Researcher: A tryptophan on one of the target's strands sits among the aromatic side chains of this site. The target is the ribosomal silencing factor RsfS from an unclassified Planctomycetota bacterium, and the binder is a nanobody, numbered sequentially rather than by an antibody scheme.

Target: MTPRQLALLAAEVCDEKKAKEIIVLDVRKITTISDYFIVCSTTNERQARAIAEGMRMRMKELGRREMGVEGIEDARWVLQDFGDIVLHIFHESQREFYDIEGLWADAKQVRWKKASKKS

Starting nanobody: QVQLVESGGGLVQAGGSLRLSCAASGSTSYINSMGWYRQAPGKQRELVAAINRYGRTEYADSVKGRFTLSRDNAKNTVYLQMNSLKPEDTAVYYCNVKSYVFYWGQGTQVTVSS

Computed backbone of the complex, before any changes:
């Protein structure tokens, strides 16, 4: 599975857990830390933990390890590092304070949601 | 990479003041926020104060009105002015810089005696 495919998978996990404001950023030309960032917003700590655990389990099924996790205890900004991709989960009250989209404005946004699949 | 140098901790009597500083060096172009967390024995690490790249600040409720976070952009340094200190403020204080990943200082002990 390519880094791009992993990023799309992460976006789908966020969507399945009802996260809002889900974006995928191609950061390959901006940083050497990772290829893609996935960013989403949550309304409570339980939702953020469910996304992080769901993603950890999906990556485990693919034989990939979680390289690190930060911020899970208070869930204001959860950073979940899988190497090729980094998942950023914000409490909705914190999303605007950190303004991730503004910091990464030079990154190309990747279309992750397929048209015509709404139900 | 970002390197953090913390200073300013120590022992102080209740009602006293301390000023912590944290200087960031290295790859500082993409710093999203700088601030301070603290961890008391047997408790989880908690946010004390953060300043975003626009200069807006956020404080834990327990320190509002007593602590002031400021930033010197030219030096990539943040300062935490801690006034009216209480024994419950006793903790290890960690500088935190959020960028592509989180960076943490080694921590500085603040002890407030009654």
């Amino acid at each position: 599975m390519t880094p791009r495919q992993l990023a799309l998978l992460a976006a789908e996990v966020c969507d399945e857990k009802k996260a809002k404001e889900i974006i995928v950023l191609d950061v390959r030309k901006i940083t050497t830390i990772s290829d893609y960032f996935i960013v989403c917003s949550t309304t409570n700590e339980r939702q953020a933990r469910a996304i992080a655990e769901g993603m950890r389990m999906r990556m485990k099924e693919l034989g990939r390890r979680e390289m690190g996790v930060e911020g899970i205890e208070d869930a204001r900004w959860v950073l979940q590092d899988f190497g090729d991709i980094v998942l950023h989960i914000f409490h909705e009250s914190q999303r605007e304070f950190y303004d991730i989209e503004g910091l990464w404005a030079d990154a190309k946004q990747v279309r992750w949601k397929k048209a015509s699949k709404k139900s | 990479q970002v390197q953090l140098v913390e200073s300013g901790g120590g022992l102080v009597q209740a009602g006293g003041s301390l000023r912590l500083s944290c200087a960031a060096s290295g790859s500082t172009s993409y710093i999203n926020s700088m601030g301070w967390y603290r961890q008391a024995p047997g408790k989880q690490r908690e946010l004390v104060a953060a300043i975003n790249r626009y200069g807006r600040t956020e404080y834990a409720d327990s320190v509002k009105g007593r602590f002031t976070l400021s930033r010197d952009n030219a030096k990539n340094t943040v300062y935490l002015q801690m006034n009216s200190l209480k024994p419950e403020d006793t903790a290890v204080y960690y500088c935190n810089v959020k960028s592509y990943v989180f960076y943490w200082g080694q921590g500085t002990q603040v002890t407030v005696s009654s």

Modeller: That is the target's Trp77. The nanobody meets it with CDR1 and CDR3, while CDR2 lies against the target's Phe97 and Asp99. Every structure and binding outcome here is computed, with nothing measured at the bench. Each candidate is compared with the baseline, the best design up to that point.

Researcher: In which direction does S33T, in CDR1, push predicted binding?

Modeller: Nowhere; it stays about level. Threonine adds a methyl group and rests against the target's Tyr98 as serine does, while the binder's Lys98 loses touch with that ring. The baseline keeps serine.

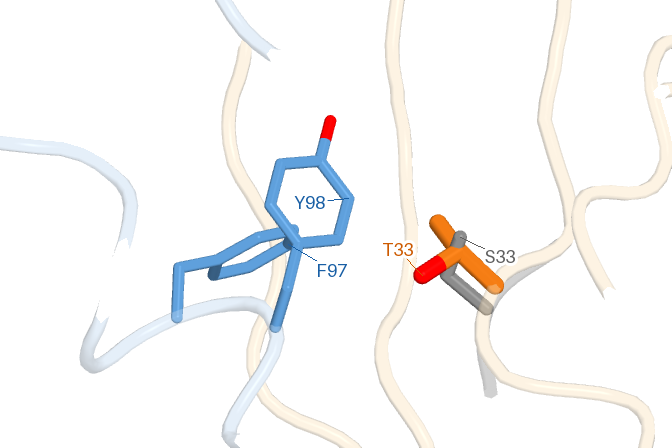
S33T beside the target's Phe97 and Tyr98, with the old side chain gray, the new one orange and target residues blue. Dashes in these pictures mark polar contacts in a single prediction; the text counts only contacts that most of the models share.

Researcher: State whether R53M/Y54L/E58Y, in CDR2, is predicted to be favourable or unfavourable for binding.

Modeller: Strongly unfavourable, with no reliable pose. In the baseline, Arg53 and Tyr54 hydrogen-bond to the target's Asp99, and Arg53 and Glu58 form salt bridges with its Asp99 and Arg76, respectively. Removing so much polar pairing may be the cause, but the replacements cannot be judged separately.

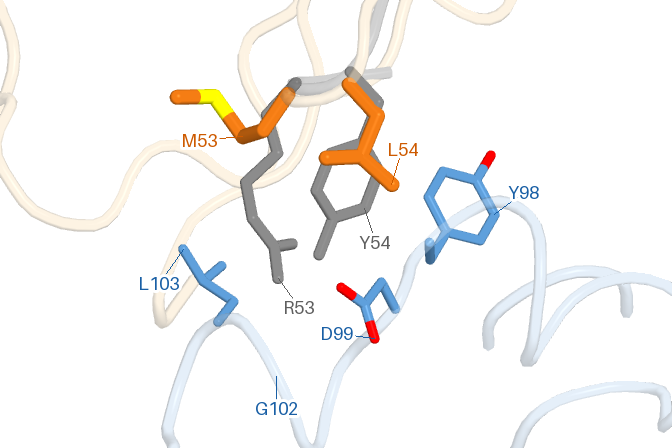
R53M/Y54L with the target's Tyr98, Asp99, Gly102 and Leu103.

Researcher: Does S33H reduce the binder's predicted affinity?

Modeller: Yes, sharply, and the complex becomes uncertain. Serine and threonine both fit against the target's Tyr98, so I infer that an imidazole ring is too bulky there.

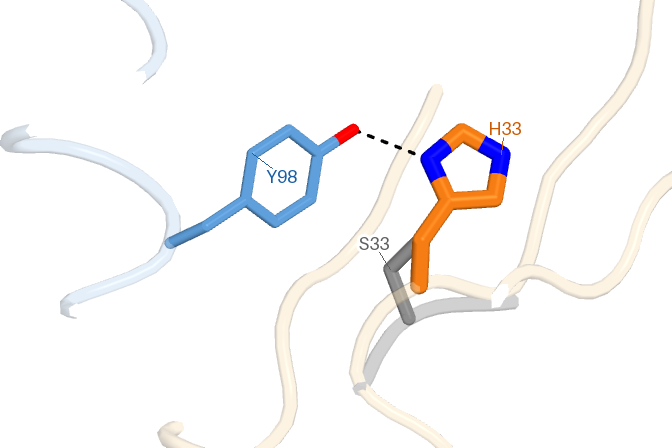
S33H beside the target's Tyr98.

Researcher: Which way does E58G move modelled binding?

Modeller: Downward. The binder's Glu58 pairs with the target's Arg76, hydrogen-bonds to Gln94 and leans on Phe97; glycine holds none of these. Contacts also shift elsewhere, with small gains in CDR3, but these apparently cannot make up for the lost glutamate.

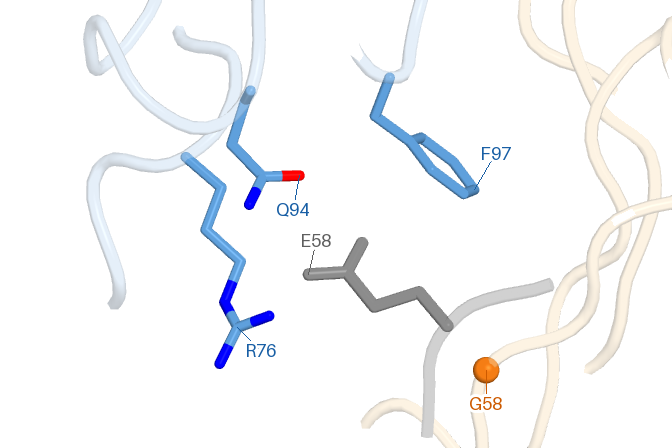
E58G with the target's Arg76, Gln94 and Phe97.

Researcher: Is N32V/Y100R/F102M, spanning CDR1 and CDR3, expected to be favourable or unfavourable?

Modeller: Very unfavourable; no trustworthy pose emerges. The binder's Asn32 normally nestles among the target's Trp77, Tyr98 and Leu103, hydrogen-bonding to the Tyr98 backbone, which a valine side chain cannot do. Two contacting CDR3 rings go too, so the blame cannot be assigned.

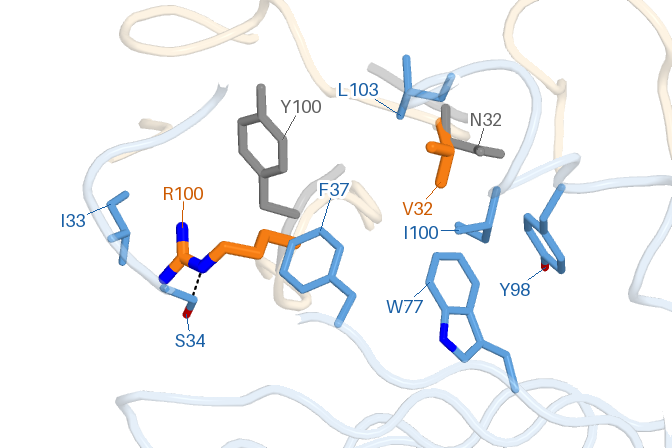
N32V/Y100R with target residues including Ile33, Trp77, Tyr98 and Leu103.

Researcher: Does Y30M, in CDR1, lower predicted affinity?

Modeller: No, it raises it. Tyrosine touches the target's Ile30 and Leu103, whereas methionine touches its Leu103 and Trp104. A flexible nonpolar chain may settle better on that patch, even though the binder's Tyr100 loses contact with the target's Thr31. This becomes the baseline.

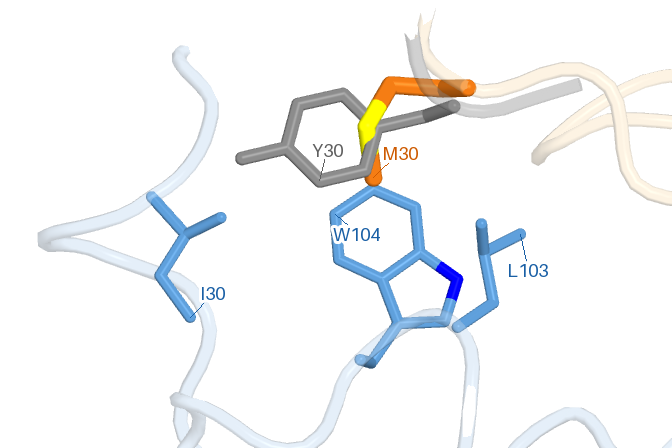
Y30M with the target's Ile30, Leu103 and Trp104.

Researcher: Where does V101W, in CDR3, send predicted binding?

Modeller: Steeply upward. Valine only grazes the target's Leu79, while tryptophan spreads over Gly68, Val69, Glu70, Leu79 and Asp81. The broad indole probably covers strand surface that valine leaves exposed. Trp101 joins Met30 in the baseline.

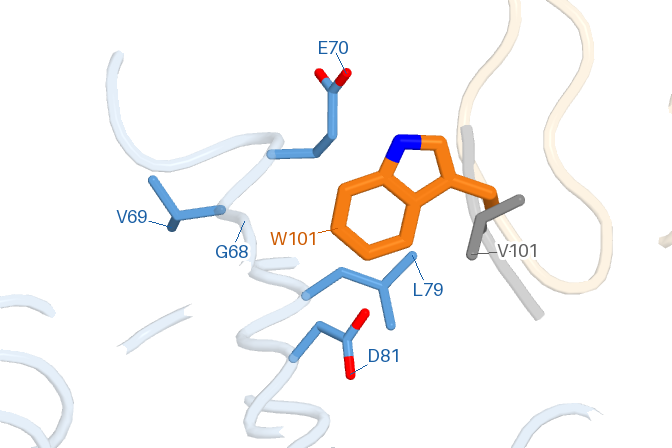
V101W with the target's Gly68, Val69, Glu70, Leu79 and Asp81.

Researcher: State whether Y100R alone is favourable or unfavourable in the model.

Modeller: Neither; it looks neutral. In this baseline the tyrosine touches the target's Ile33. Arginine keeps that contact, reaches the target's Trp104 and hydrogen-bonds to Thr31. Its long chain seems an adequate substitute for the ring, but the extra contacts bring no clear gain, so tyrosine stays.

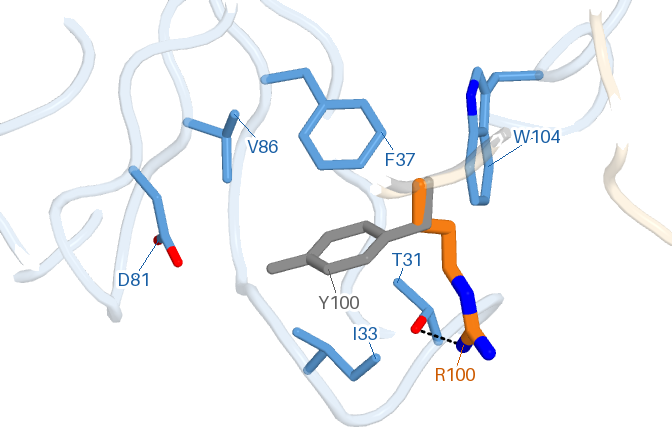
Y100R with target residues including Thr31, Ile33 and Trp104.

Researcher: Does A50S, in CDR2, weaken expected binding?

Modeller: Yes, severely, leaving no dependable pose. The binder's Ala50 presses its methyl against the target's Phe97. Serine adds only a hydroxyl, but burying one without a hydrogen-bond partner is costly, which may explain the result.

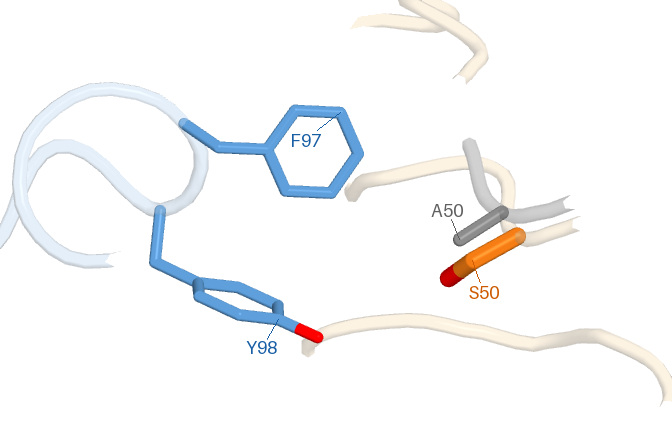
A50S beside the target's Phe97 and Tyr98.

Researcher: In which direction does F102L, in CDR3, push predicted binding?

Modeller: Far downward. Phenylalanine lies against the target's Glu70, Trp77 and Leu79; leucine keeps Glu70 and Leu79 but misses Trp77. Being hydrophobic seems insufficient without the ring's reach and flat face.

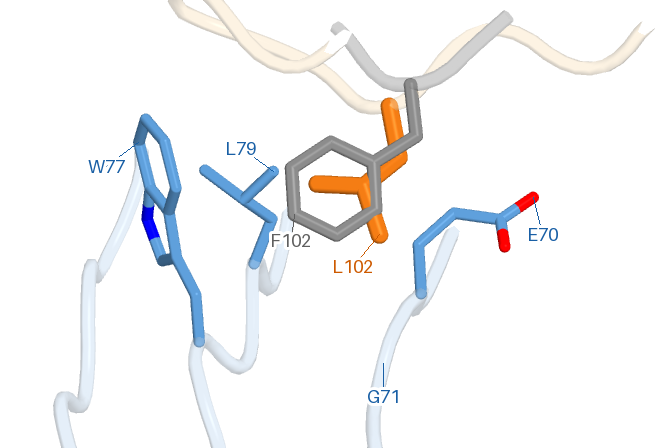
F102L with the target's Glu70, Gly71, Trp77 and Leu79.

Researcher: Is R56Q, in CDR2, predicted to help or harm?

Modeller: Neither. Arginine and glutamine both just brush the target's Phe97, so the charge at this peripheral position appears to matter little. The baseline is unchanged.

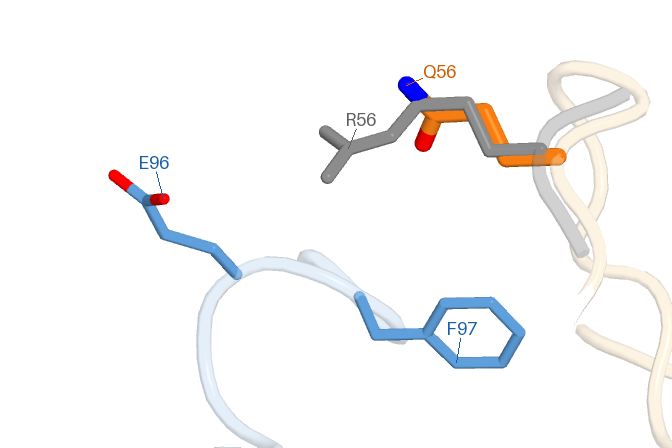
R56Q near the target's Glu96 and Phe97.

Researcher: Does F102G reduce modelled affinity?

Modeller: Yes, greatly. Glycine loses the target's Trp77 and scarcely reaches Glu70 or Leu79. The binder's Lys98 trades its contact with the target's Tyr98 for a hydrogen bond to the Trp77 backbone, with no sign of rescue. As with leucine, the missing ring is the likely cause.

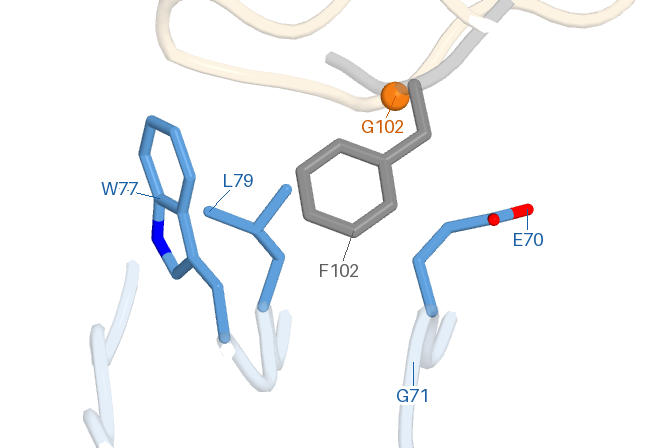
F102G with the target's Glu70, Gly71, Trp77 and Leu79.

Researcher: Which way does S33T/R53F/R56Q move predicted binding?

Modeller: Upward. In this baseline, Arg53 touches only the target's Leu103, without its original salt bridge; phenylalanine covers Asp99, Gly102 and Leu103. Thr33 and Gln56 keep their predecessors' contacts, and the binder's Lys98 leaves the target's Tyr98. The ring's wider coverage is a plausible explanation, as the other replacements look neutral singly, but R53F never appears alone. All three enter the baseline together.

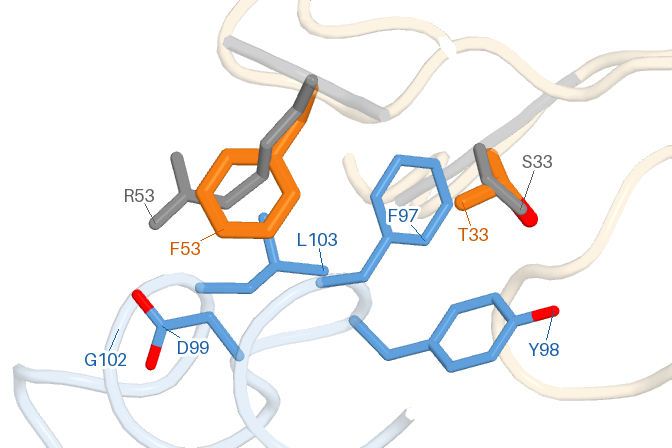
S33T/R53F with the target's Phe97, Tyr98, Asp99, Gly102 and Leu103.

Researcher: State whether K98H/Y100E/F102I, in CDR3, is favourable or unfavourable for predicted binding.

Modeller: Highly unfavourable. Histidine retains lysine's contact with the target's Trp77. Glutamate keeps the target's Ile33 and Trp104 but loses Thr31, and isoleucine falls short of Trp77. That last loss echoes F102L, though a negative charge beside nonpolar residues could also contribute.

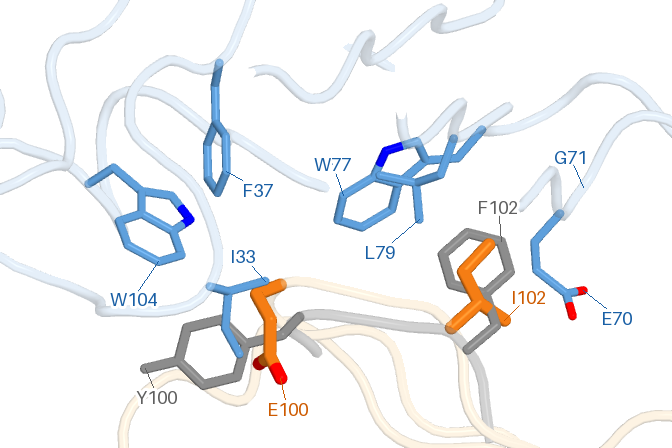
Y100E/F102I with target residues including Ile33, Trp77, Leu79 and Trp104.

Researcher: Does Y54I/E58M/S99K lower expected affinity?

Modeller: Yes, it lowers it. Isoleucine gives up Tyr54's hydrogen bond and contact with the target's Asp99. Methionine still touches Phe97 but loses Glu58's bonds to Arg76 and Gln94. Lysine, like serine, only skims Trp77, while the binder's Tyr100 gains the target's Phe37. The polar losses in CDR2 probably matter, consistent with E58G.

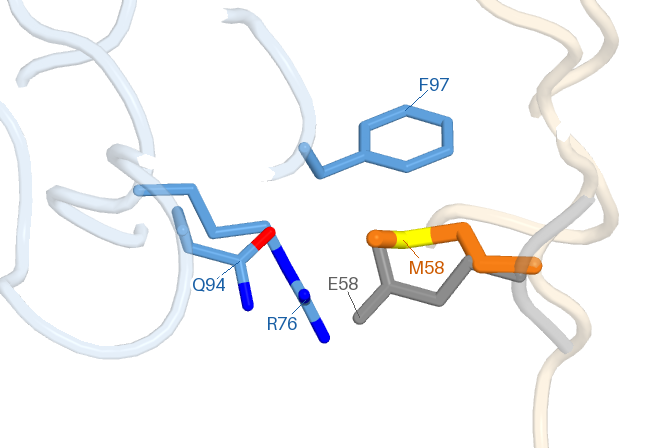
E58M with the target's Arg76, Gln94 and Phe97.

Researcher: Where does F53V/Q56Y/Y100E take modelled binding?

Modeller: A long way down. Valine loses the ring's hold on the target's Asp99, Gly102 and Leu103, tyrosine at binder position 56 remains peripheral, and glutamate again loses the target's Thr31. The binder's Lys98 regains the target's Tyr98. Either the lost ring coverage or the new charge could be responsible.

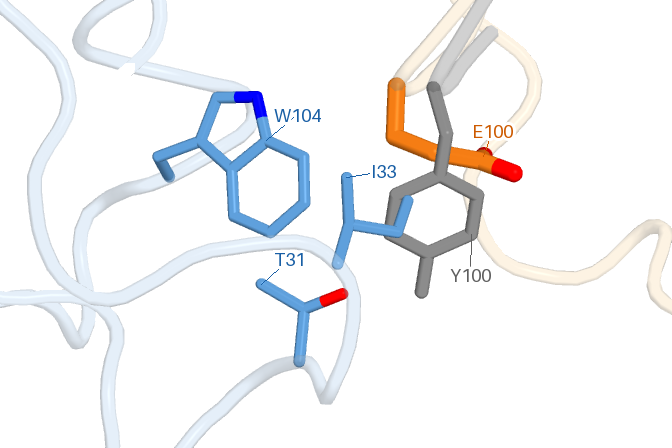
Y100E with the target's Thr31, Ile33 and Trp104.

Researcher: Is T33P/I51T/S99P computed to be favourable or unfavourable?

Modeller: Deeply unfavourable, with no convincing placement of the nanobody. Its Thr33 normally meets the target's Tyr98, while its Ile51 and Ser99 hardly reach the target. Prolines remove backbone hydrogen-bond donors and threonine makes position 51 more polar, so the loops may distort, but the contacts cannot settle that.

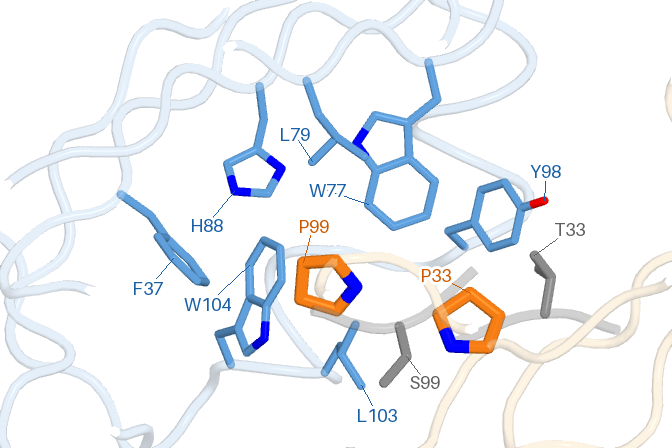
T33P/S99P with target residues including Trp77, Leu79 and Tyr98.

Researcher: Does M30I/N32Y/F102I reduce predicted affinity?

Modeller: Yes, drastically, and the pose is unresolved. Branched isoleucine replaces the methionine beside the target's Leu103 and Trp104, bulky tyrosine replaces the asparagine bonded to its Tyr98 backbone, and the ring facing Trp77 disappears. Any of these could contribute.

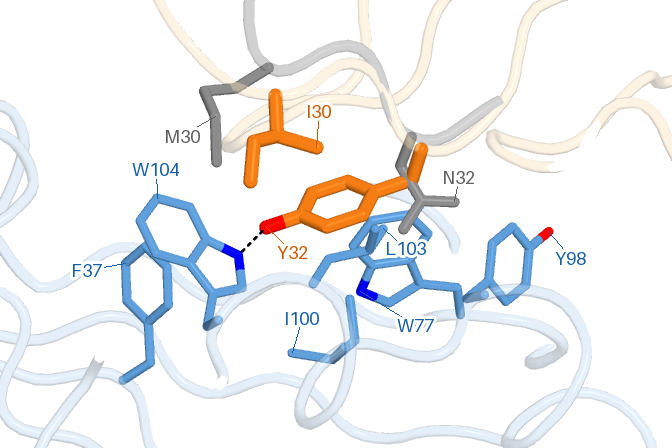
M30I/N32Y with target residues including Trp77, Tyr98, Leu103 and Trp104.

Researcher: In which direction does T57D, in CDR2, push predicted binding?

Modeller: Nowhere appreciable. Both side chains sit at the fringe of the target's Phe97. The binder's Leu47 loses the target's Arg76, and its Glu58 loses the hydrogen bond to Gln94, suggesting these are dispensable while the salt bridge remains. Threonine stays.

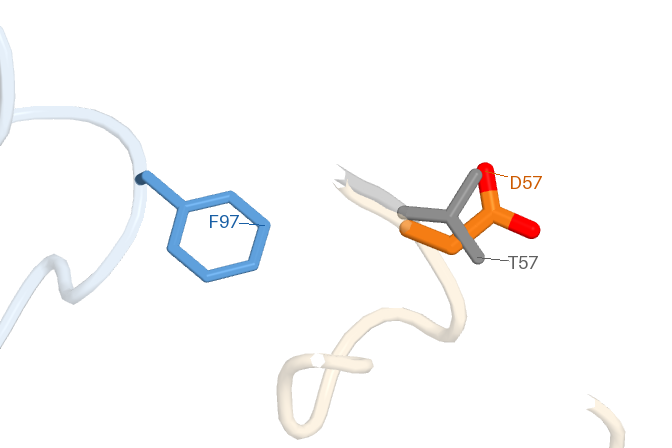
T57D near the target's Phe97.

Researcher: Which design comes out best overall?

Modeller: The one carrying Y30M/S33T/R53F/R56Q/V101W. It has a confidently modelled interface and is predicted to bind far better than the start.

Final nanobody: QVQLVESGGGLVQAGGSLRLSCAASGSTSMINTMGWYRQAPGKQRELVAAINFYGQTEYADSVKGRFTLSRDNAKNTVYLQMNSLKPEDTAVYYCNVKSYWFYWGQGTQVTVSS

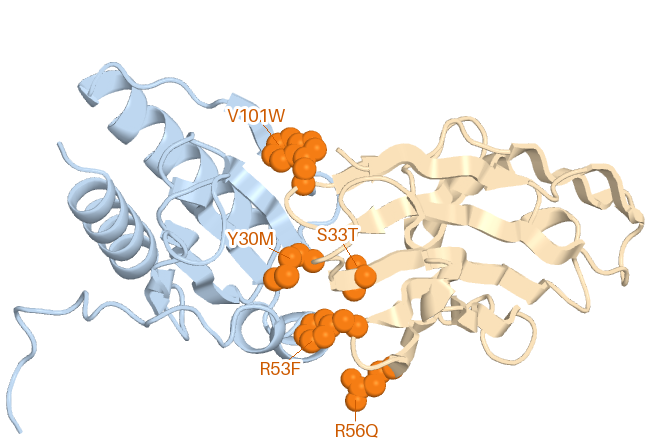
The final complex, with the target pale blue, the binder pale orange and side chains that differ from the start as orange spheres.

Researcher: What does this target want from a binder?

Modeller: The predictions favour aromatic coverage of its strands: binder Trp101 across the target's Gly68 to Glu70, Leu79 and Asp81, and binder Phe102 against Trp77. Around the target's Leu103, they favour Met30 and, with less direct evidence, Phe53.

Beside the target's Phe97 and Tyr98, they favour small residues: alanine at binder position 50, and serine or threonine at 33. They also support keeping Glu58 paired with the target's Arg76. The binder's Asn32 and Tyr54 supply hydrogen bonds worth preserving, though neither is changed alone, and its unchanged Asn52 bonds to the Phe97 backbone.

Binder positions 56 and 57 tolerate the polar replacements tried, and 100 accepts tyrosine or arginine. The predictions argue against losing the ring at 102, adding bulk at 33, placing a hydroxyl at 50 or removing the acid at 58. Glutamate at 100 and prolines at 33 and 99 are suspect, but appear only alongside other replacements.